# Side-chain replacements in a nanobody against a Bacteroidota cupin

The nanobody described here covered a patch of strands and loops on a cupin domain-containing protein from Bacteroidota, where nonpolar side chains lay among charged ones. All structures and binding outcomes came from computational prediction, and none was measured.

Target sequence: MIRKSVPKQAPQVSAAVDGRTMHSDSRAEAILLTLQPGEEMPMHKNPFDVLFAGIKGEALLVCTDQTMTIIPGETIFVTADEDRAWQNKGQVKAQILVFKILS

Starting nanobody: QVKLEESGGGLVQAGRSLRLSCAASEHTDNIAVMGWFRQAPGKERESVAVIRFYDGSTSYADSVKGRFTISRDNAKKTLYLQMNSLKPEDTAVYYCAAYELGKDYPLSWGQGTQVTVSS

Folding the sequences together gives this model.
């Protein structure tokens, strides 16, 4: 099966920022997060590994002991149980694709 | 979000066993991952055990491997944590957590159940 998803048609998840479910099955989910200037995803953790991919703009990943940026084309892998938050401290919107590894 | 209720905590002597239960009251068809976390006084909440619904695979914290077993009963919609050979270091509030497909933040959490291991 082949399925294409586009952000404006994708289901919105209830989150601190705009999140769109681009793919969802029992093995994996892909969520496109859009952070407007000044928006934040609060500190949280998950019981599974996550791969983040920078899609647009620049965002800050805030962890317990470190902070790093993501820009288009970069990836950040975060293992289960790591605390993380996202912040957009810039002047333009940022987009991050969140790939949740559920299997 | 699914509602979770833990039970089975209490005071127990070191070397003994306890079994924790977590009842999921609704929406279990969308759950992809469940797990047990714990928080000791003055420490951050940490993952203890995780079960993935896709294939039943499990993961454990190094400090509990070989002593704790996570399992679930699909018919009863219940998650279990069998805790054997308990140590004083296992003293914590234990939380059940669930990740539902199509949900994001935050995870669904139970209220917690206290486990106290005395020497």
């Amino acid at each position: 099966m082949i399925r294409k998803s586009v952000p404006k048609q994708a289901p919105q998840v209830s989150a601190a920022v705009d999140g769109r479910t681009m793919h969802s099955d029992s093995r994996a989910e892909a969520i496109l997060l859009t952070l407007q200037p000044g928006e934040e995803m609060p500190m949280h953790k998950n019981p599974f590994d996550v791969l983040f991919a920078g899609i647009k703009g620049e965002a800050l990943l805030v962890c317990t002991d470190q902070t790093m940026t993501i820009i288009p084309g970069e990836t950040i892998f975060v293992t289960a149980d790591e605390d993380r938050a996202w912040q957009n401290k810039g002047q333009v919107k940022a987009q991050i694709l969140v790939f949740k590894i559920l299997s | 979000q699914v509602k979770l209720e833990e039970s089975g905590g209490g005071l127990v002597q070191a070397g003994r066993s306890l079994r924790l239960s977590c009842a999921a009251s609704e929406h279990t068809d969308n759950i992809a991952v469940m797990g047990w976390f714990r928080q000791a006084p003055g420490k951050e909440r940490e993952s203890v055990a995780v079960i993935r619904f896709y294939d039943g695979s499990t993961s454990y914290a190094d400090s509990v491997k070989g002593r704790f077993t996570i399992s679930r009963d699909n018919a009863k919609k219940t998650l279990y944590l069998q805790m054997n050979s308990l140590k004083p270091e296992d003293t914590a509030v234990y939380y059940c957590a669930a990740y539902e497909l199509g949900k994001d933040y935050p995870l669904s959490w139970g209220q917690g159940t206290q486990v106290t291991v005395s020497s």

Residues are numbered sequentially along each chain, without an antibody numbering scheme. Each round made one replacement in the nanobody and compared the result with the parent, the best design up to that point.

## Round 1: E100→H

Nanobody E100, in CDR3, only grazed target E29 before it was changed to histidine. The replacement was predicted to impair binding severely, and the parent was kept. The variant could not be placed reliably on the target. So marginal a contact did not explain the loss, although the glutamate may have supported the loop's shape.

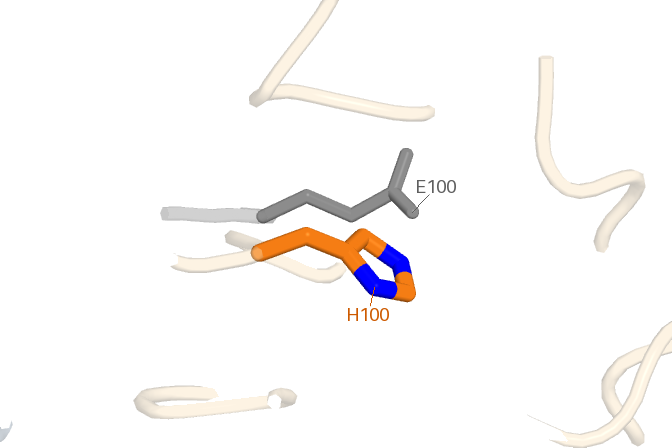
E100→H, with no target residue near enough to draw; close-ups show the old side chain in gray, the new one in orange and target residues in blue. These views use one predicted model apiece and draw its polar contacts as dashes; the description keeps to bonds found in a majority of the models.

## Round 2: D104→E

D104 in CDR3 rested against target V13 and formed a salt bridge with target K100. Lengthening it to glutamate was expected to hurt, so aspartate stayed. E104 instead lay against target S14 and made a main-chain hydrogen bond with it. Although the charge was unchanged, the extra methylene apparently shifted the residue away from its former partners.

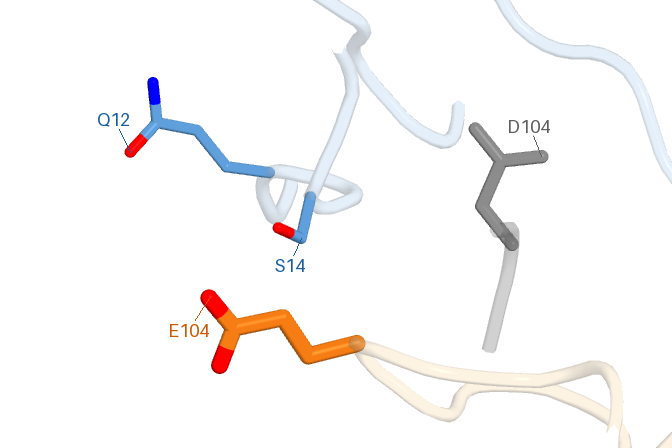
D104→E near target Q12 and S14, with the old binder laid onto the new pose.

## Round 3: L107→V

CDR3 residue L107, which leaned on the ring of target P47, became valine. The modelled interface deteriorated sharply and the change was discarded. No dependable pose emerged. Valine is shorter and branches closer to the backbone, so it may have been unable to cover the proline as leucine did.

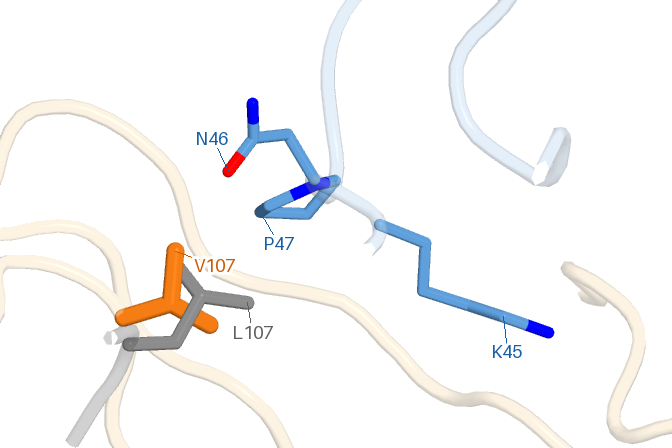
L107→V beside target K45, N46 and P47.

## Round 4: D104→R

Arginine was placed at position 104, where aspartate touched target V13 and paired with target K100. This was predicted to diminish binding greatly, leaving the parent unchanged. The binding mode became uncertain. A long, positive side chain probably suited neither the available space nor the neighbouring lysine.

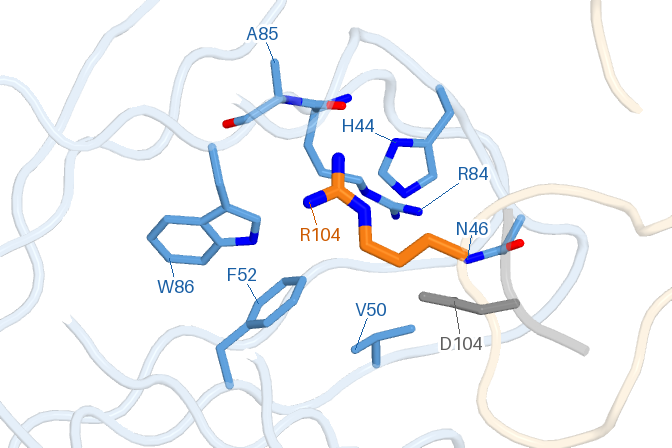
D104→R laid onto the parent's pose, with target residues including H44, N46, R84 and W86.

## Round 5: G102→L

Nanobody G102, in CDR3, hydrogen-bonded through its backbone to target E29. Introducing leucine was expected to hurt badly, and glycine was retained. The prediction settled on no trustworthy arrangement. Glycine permits backbone angles that are difficult for other residues, and the loop may have needed that freedom here.

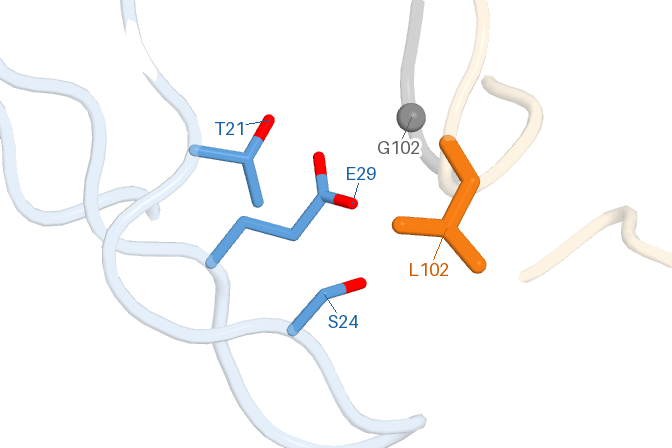
G102→L next to target T21, S24 and E29.

## Round 6: D104→F

Phenylalanine took the place of D104, the neighbour of target V13 and charge partner of target K100. Predicted binding was heavily impaired, and the variant, which lacked a credible pose, was dropped. Acidic, basic and aromatic replacements had now all fared worse than aspartate. Each was larger, suggesting that compactness mattered, perhaps together with charge.

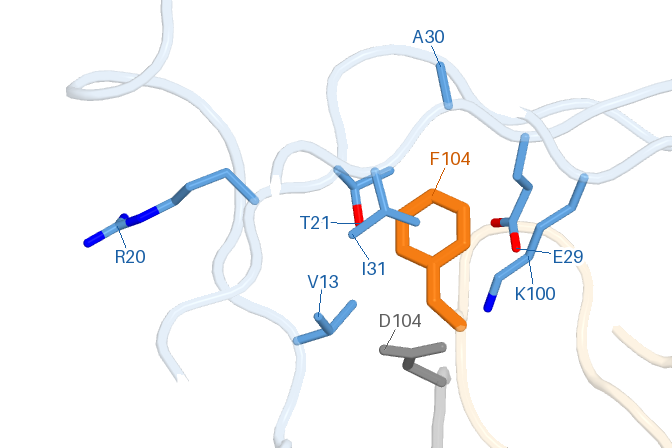
D104→F laid onto the parent's pose, with target residues including V13, E29, I31 and K100.

## Round 7: V33→L

V33 in CDR1, which contacted target P47 and L102, was exchanged for leucine. The replacement was predicted to improve binding, and this design became the parent.

L33 sat against target F48 instead, and its longer reach plausibly gave a better nonpolar fit with the aromatic ring. Some contacts disappeared elsewhere: nanobody S47 lost its backbone hydrogen bond to target D81, nanobody V50 left target P47, and nanobody Y99 no longer pressed against target K100, though their hydrogen bond persisted.

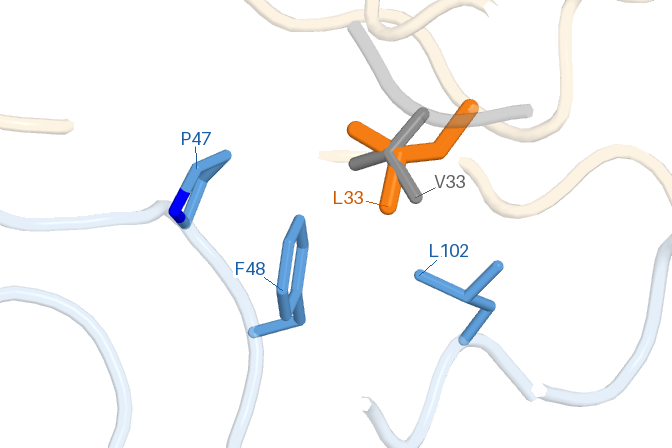
V33→L among target P47, F48 and L102.

## Round 8: L101→F

L101 in CDR3 lay along target D25 and E29. With phenylalanine there, the modelled interface deteriorated markedly, so leucine remained. The nanobody had no well-defined position on the target. A broad, rigid ring may have fitted less readily than leucine against these acidic residues.

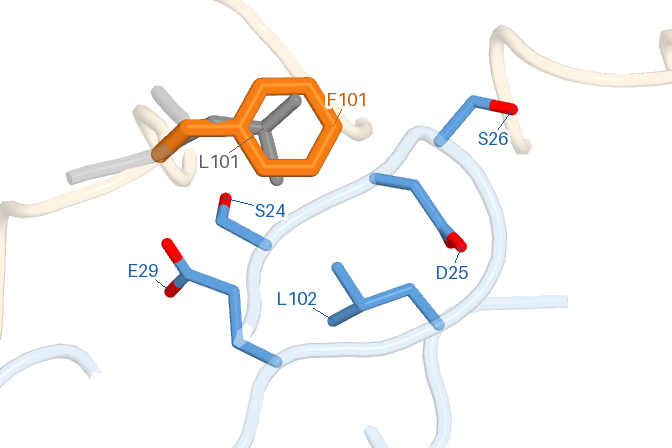
L101→F with target S24, D25, S26, E29 and L102.

## Round 9: R52→S

R52 in CDR2 rested on target L102 and S103, at the end of the target chain. Shortening it to serine was predicted to diminish binding substantially and was not carried forward. No reliable complex was obtained. Serine probably could not supply the contact surface of arginine's long side chain.

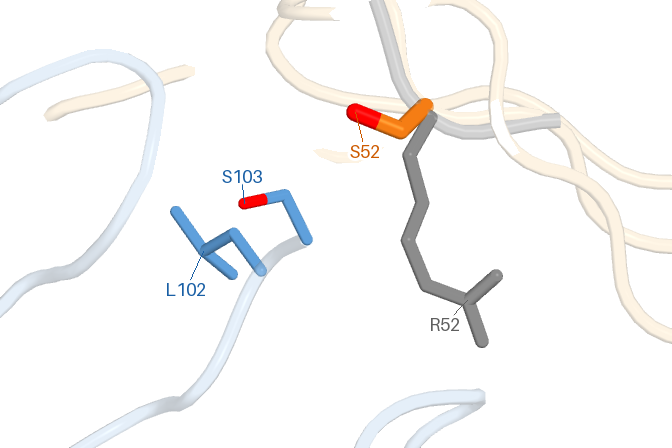
R52→S beside target L102 and S103.

## Round 10: Y99→F

Y99 in CDR3 hydrogen-bonded to target E29 and K100 while nestling against target E29, F48 and L102. Conversion to phenylalanine was expected to hurt considerably, and the parent stood. The pose could no longer be assigned with confidence. Since only the hydroxyl had been removed, its hydrogen bonds were probably important to the fit.

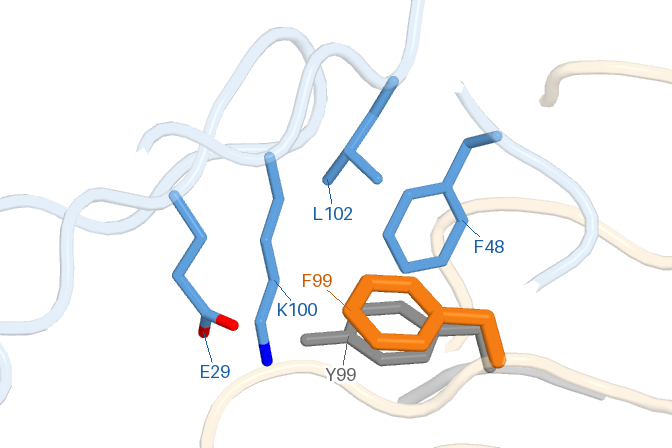
Y99→F surrounded by target E29, F48, K100 and L102.

## Round 11: L33→A

L33, the parent's CDR1 contact with target F48, was trimmed to alanine. A large impairment of binding was predicted, and leucine was kept. The variant found no convincing placement. The order of leucine, then valine, then alanine suggested that this position needed enough nonpolar bulk to reach the target.

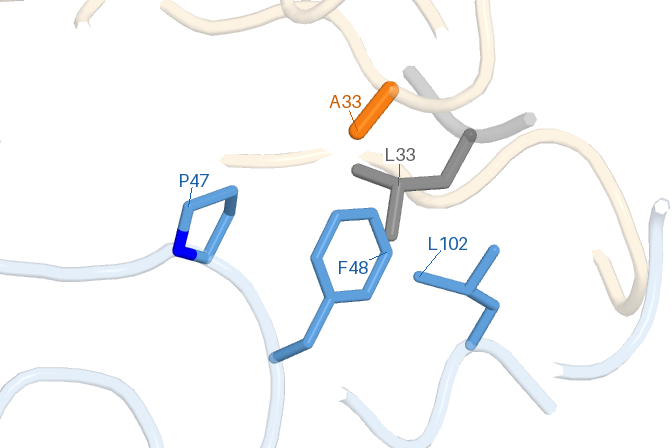
L33→A facing target P47, F48 and L102.

## Round 12: P106→K

P106 in CDR3 had no persistent contact with the target. Replacing it with lysine was predicted to boost binding strongly, and the variant became the parent, carrying L33 with it.

K106 itself merely brushed target N46, and the gains appeared in its neighbours. Nanobody K103 and Y105 formed main-chain hydrogen bonds with target S14, and Y105 also settled against target A15. Proline restricts the backbone, so its removal may have let CDR3 align with this target loop. No other residue was tried here, leaving any specific role of lysine unresolved.

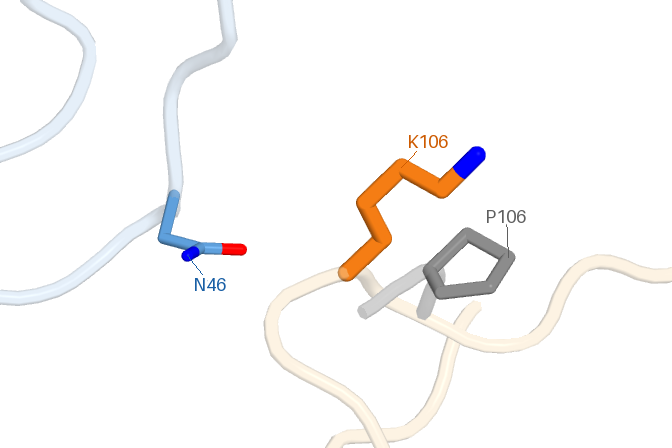
P106→K near target N46.

## Round 13: G102→D

Nanobody G102, with its backbone hydrogen bond to target E29, was changed to aspartate. The modelled interface deteriorated greatly and the replacement was rejected.

D102 kept that bond and added one to target S24, but brought its negative charge close to E29. Nanobody K103 and Y105 lost their main-chain bonds to target S14, and Y105 left target A15. Repulsion may have contributed, but uncharged leucine had also fared poorly, pointing to a broader need for glycine.

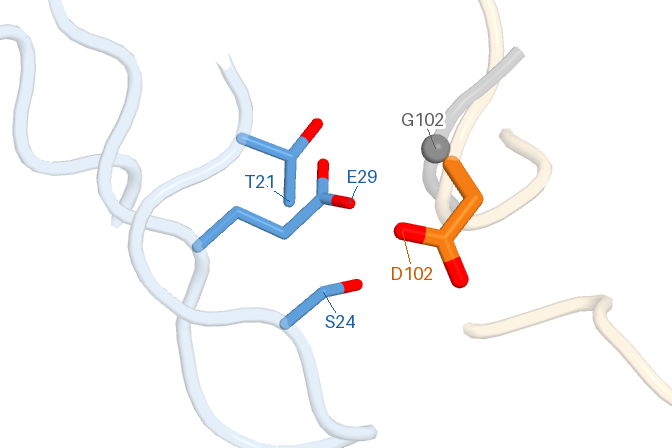
G102→D next to target T21, S24 and E29.

## Round 14: Y99→W

Tryptophan replaced Y99, which bonded to target E29 and K100 and also contacted target F48 and L102. This was predicted to impair binding drastically, so tyrosine was retained. The placement of the variant was unreliable. Like phenylalanine, tryptophan lacks the hydroxyl, and its larger ring may also have crowded the site.

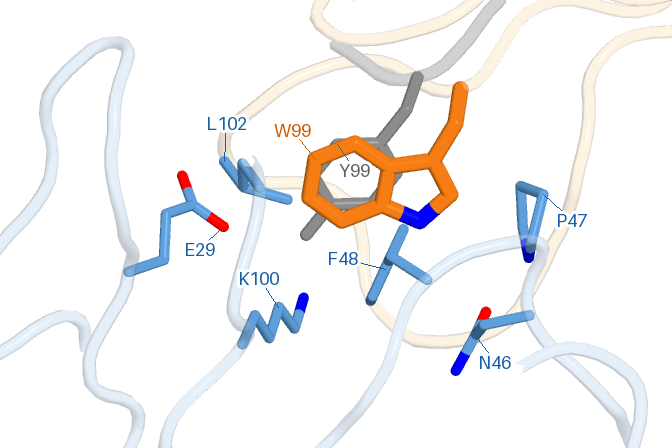
Y99→W with target residues including E29, F48, K100 and L102.

## Round 15: R52→H

R52, lying against target L102 and S103, was changed to histidine. The replacement was expected to hurt a great deal, and the parent was unchanged.

H52 kept both contacts and gained a hydrogen bond to the backbone of target L102. However, the bonds from nanobody K103 and Y105 to target S14 vanished, as did the contact of Y105 with target A15. Histidine and serine are both shorter than arginine, whose reach may have held the nanobody in an orientation that suited CDR3.

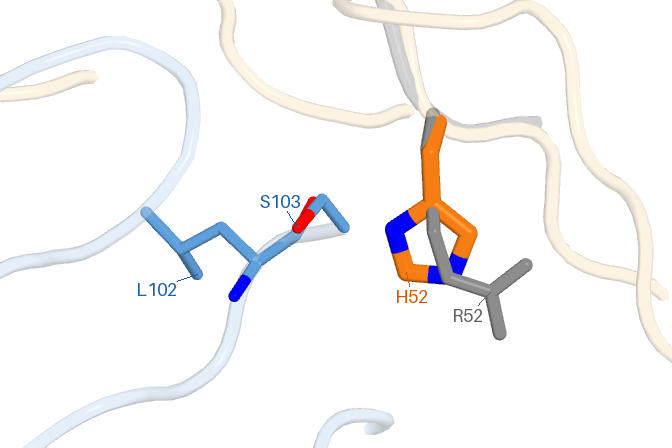
R52→H beside target L102 and S103.

## Round 16: G102→Y

Tyrosine was introduced at nanobody G102, the backbone partner of target E29. Predicted binding was much diminished, and glycine stayed.

Y102 preserved the bond to E29 and lay against target T21 and S24, but the contacts of nanobody K103 and Y105 with the target's S14–A15 segment were lost. Aliphatic, acidic and aromatic residues had all been unfavorable here, suggesting that a side chain disturbed the loop even when it found partners of its own.

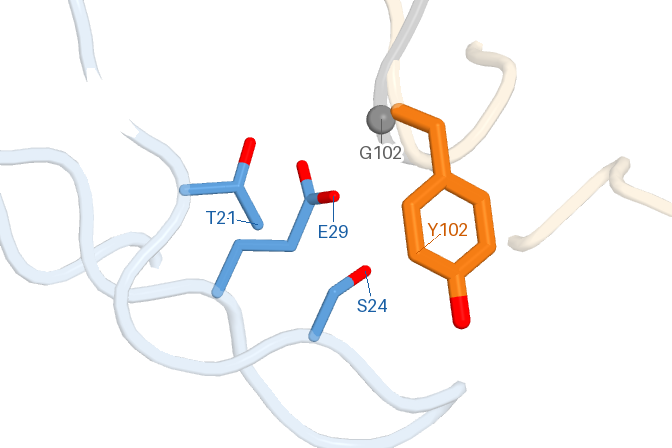
G102→Y next to target T21, S24 and E29.

## Round 17: L107→F

L107, in contact with target P47, was enlarged to phenylalanine. The modelled interface deteriorated severely, and the variant was set aside with its pose unresolved. Aromatic rings often stack well on proline, but this result, together with that for valine, implied a space closely matched to leucine.

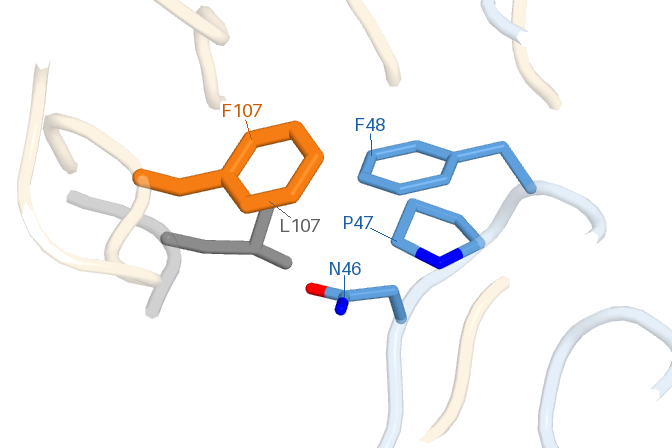
L107→F beside target N46, P47 and F48.

## Round 18: L107→N

Asparagine was substituted for L107, the CDR3 neighbour of target P47. It was predicted to diminish binding steeply, and the parent was kept. No stable placement was found. Asparagine resembles leucine in outline but is polar, so the position appeared to need nonpolar character as well as the appropriate shape.

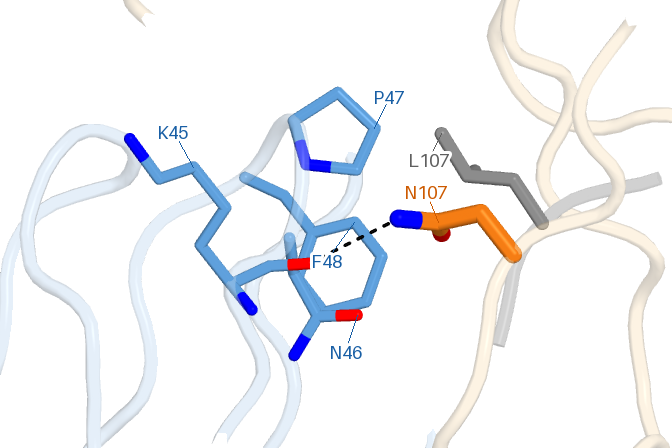
L107→N with target K45, N46, P47 and F48.

## The final design and what the target favored

The best design was that of round 12, combining V33→L and P106→K. Its interface was modelled with confidence, and it was predicted to bind far better than the starting nanobody.

Final nanobody: QVKLEESGGGLVQAGRSLRLSCAASEHTDNIALMGWFRQAPGKERESVAVIRFYDGSTSYADSVKGRFTISRDNAKKTLYLQMNSLKPEDTAVYYCAAYELGKDYKLSWGQGTQVTVSS

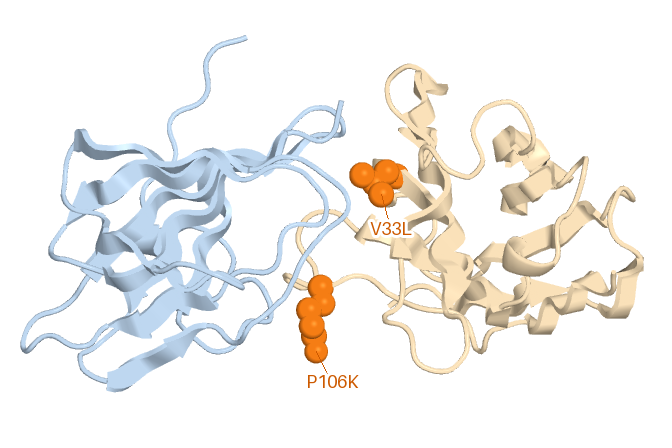
The final complex, with the target in pale blue, the nanobody in pale orange and the side chains that differ from the start as orange spheres.

The predictions favored nonpolar cover for target P47 and F48, with leucines at nanobody positions 107 and 33 and support from framework F37. At target E29 and K100, they favored the hydroxyl-bearing ring of nanobody Y99, followed in CDR3 by E100, L101 and a side-chain-free G102. Near the end of the target chain, long R52 was preferred, with nanobody Y54 contacting target S26, R27 and S103.

The target's S14 loop favored main-chain pairing with nanobody K103 and Y105, which appeared when lysine replaced proline at 106. Compact aspartate was preferred at 104 in the starting design, although in the final one it rested on target S14 without its salt bridge.

The predictions argued against shrinking nanobody residues 33 or 52, enlarging 101 or 104, altering Y99 or L107, and adding a side chain at 102. Above all, they disfavored new local contacts that came at the cost of CDR3's backbone pairing with target S14.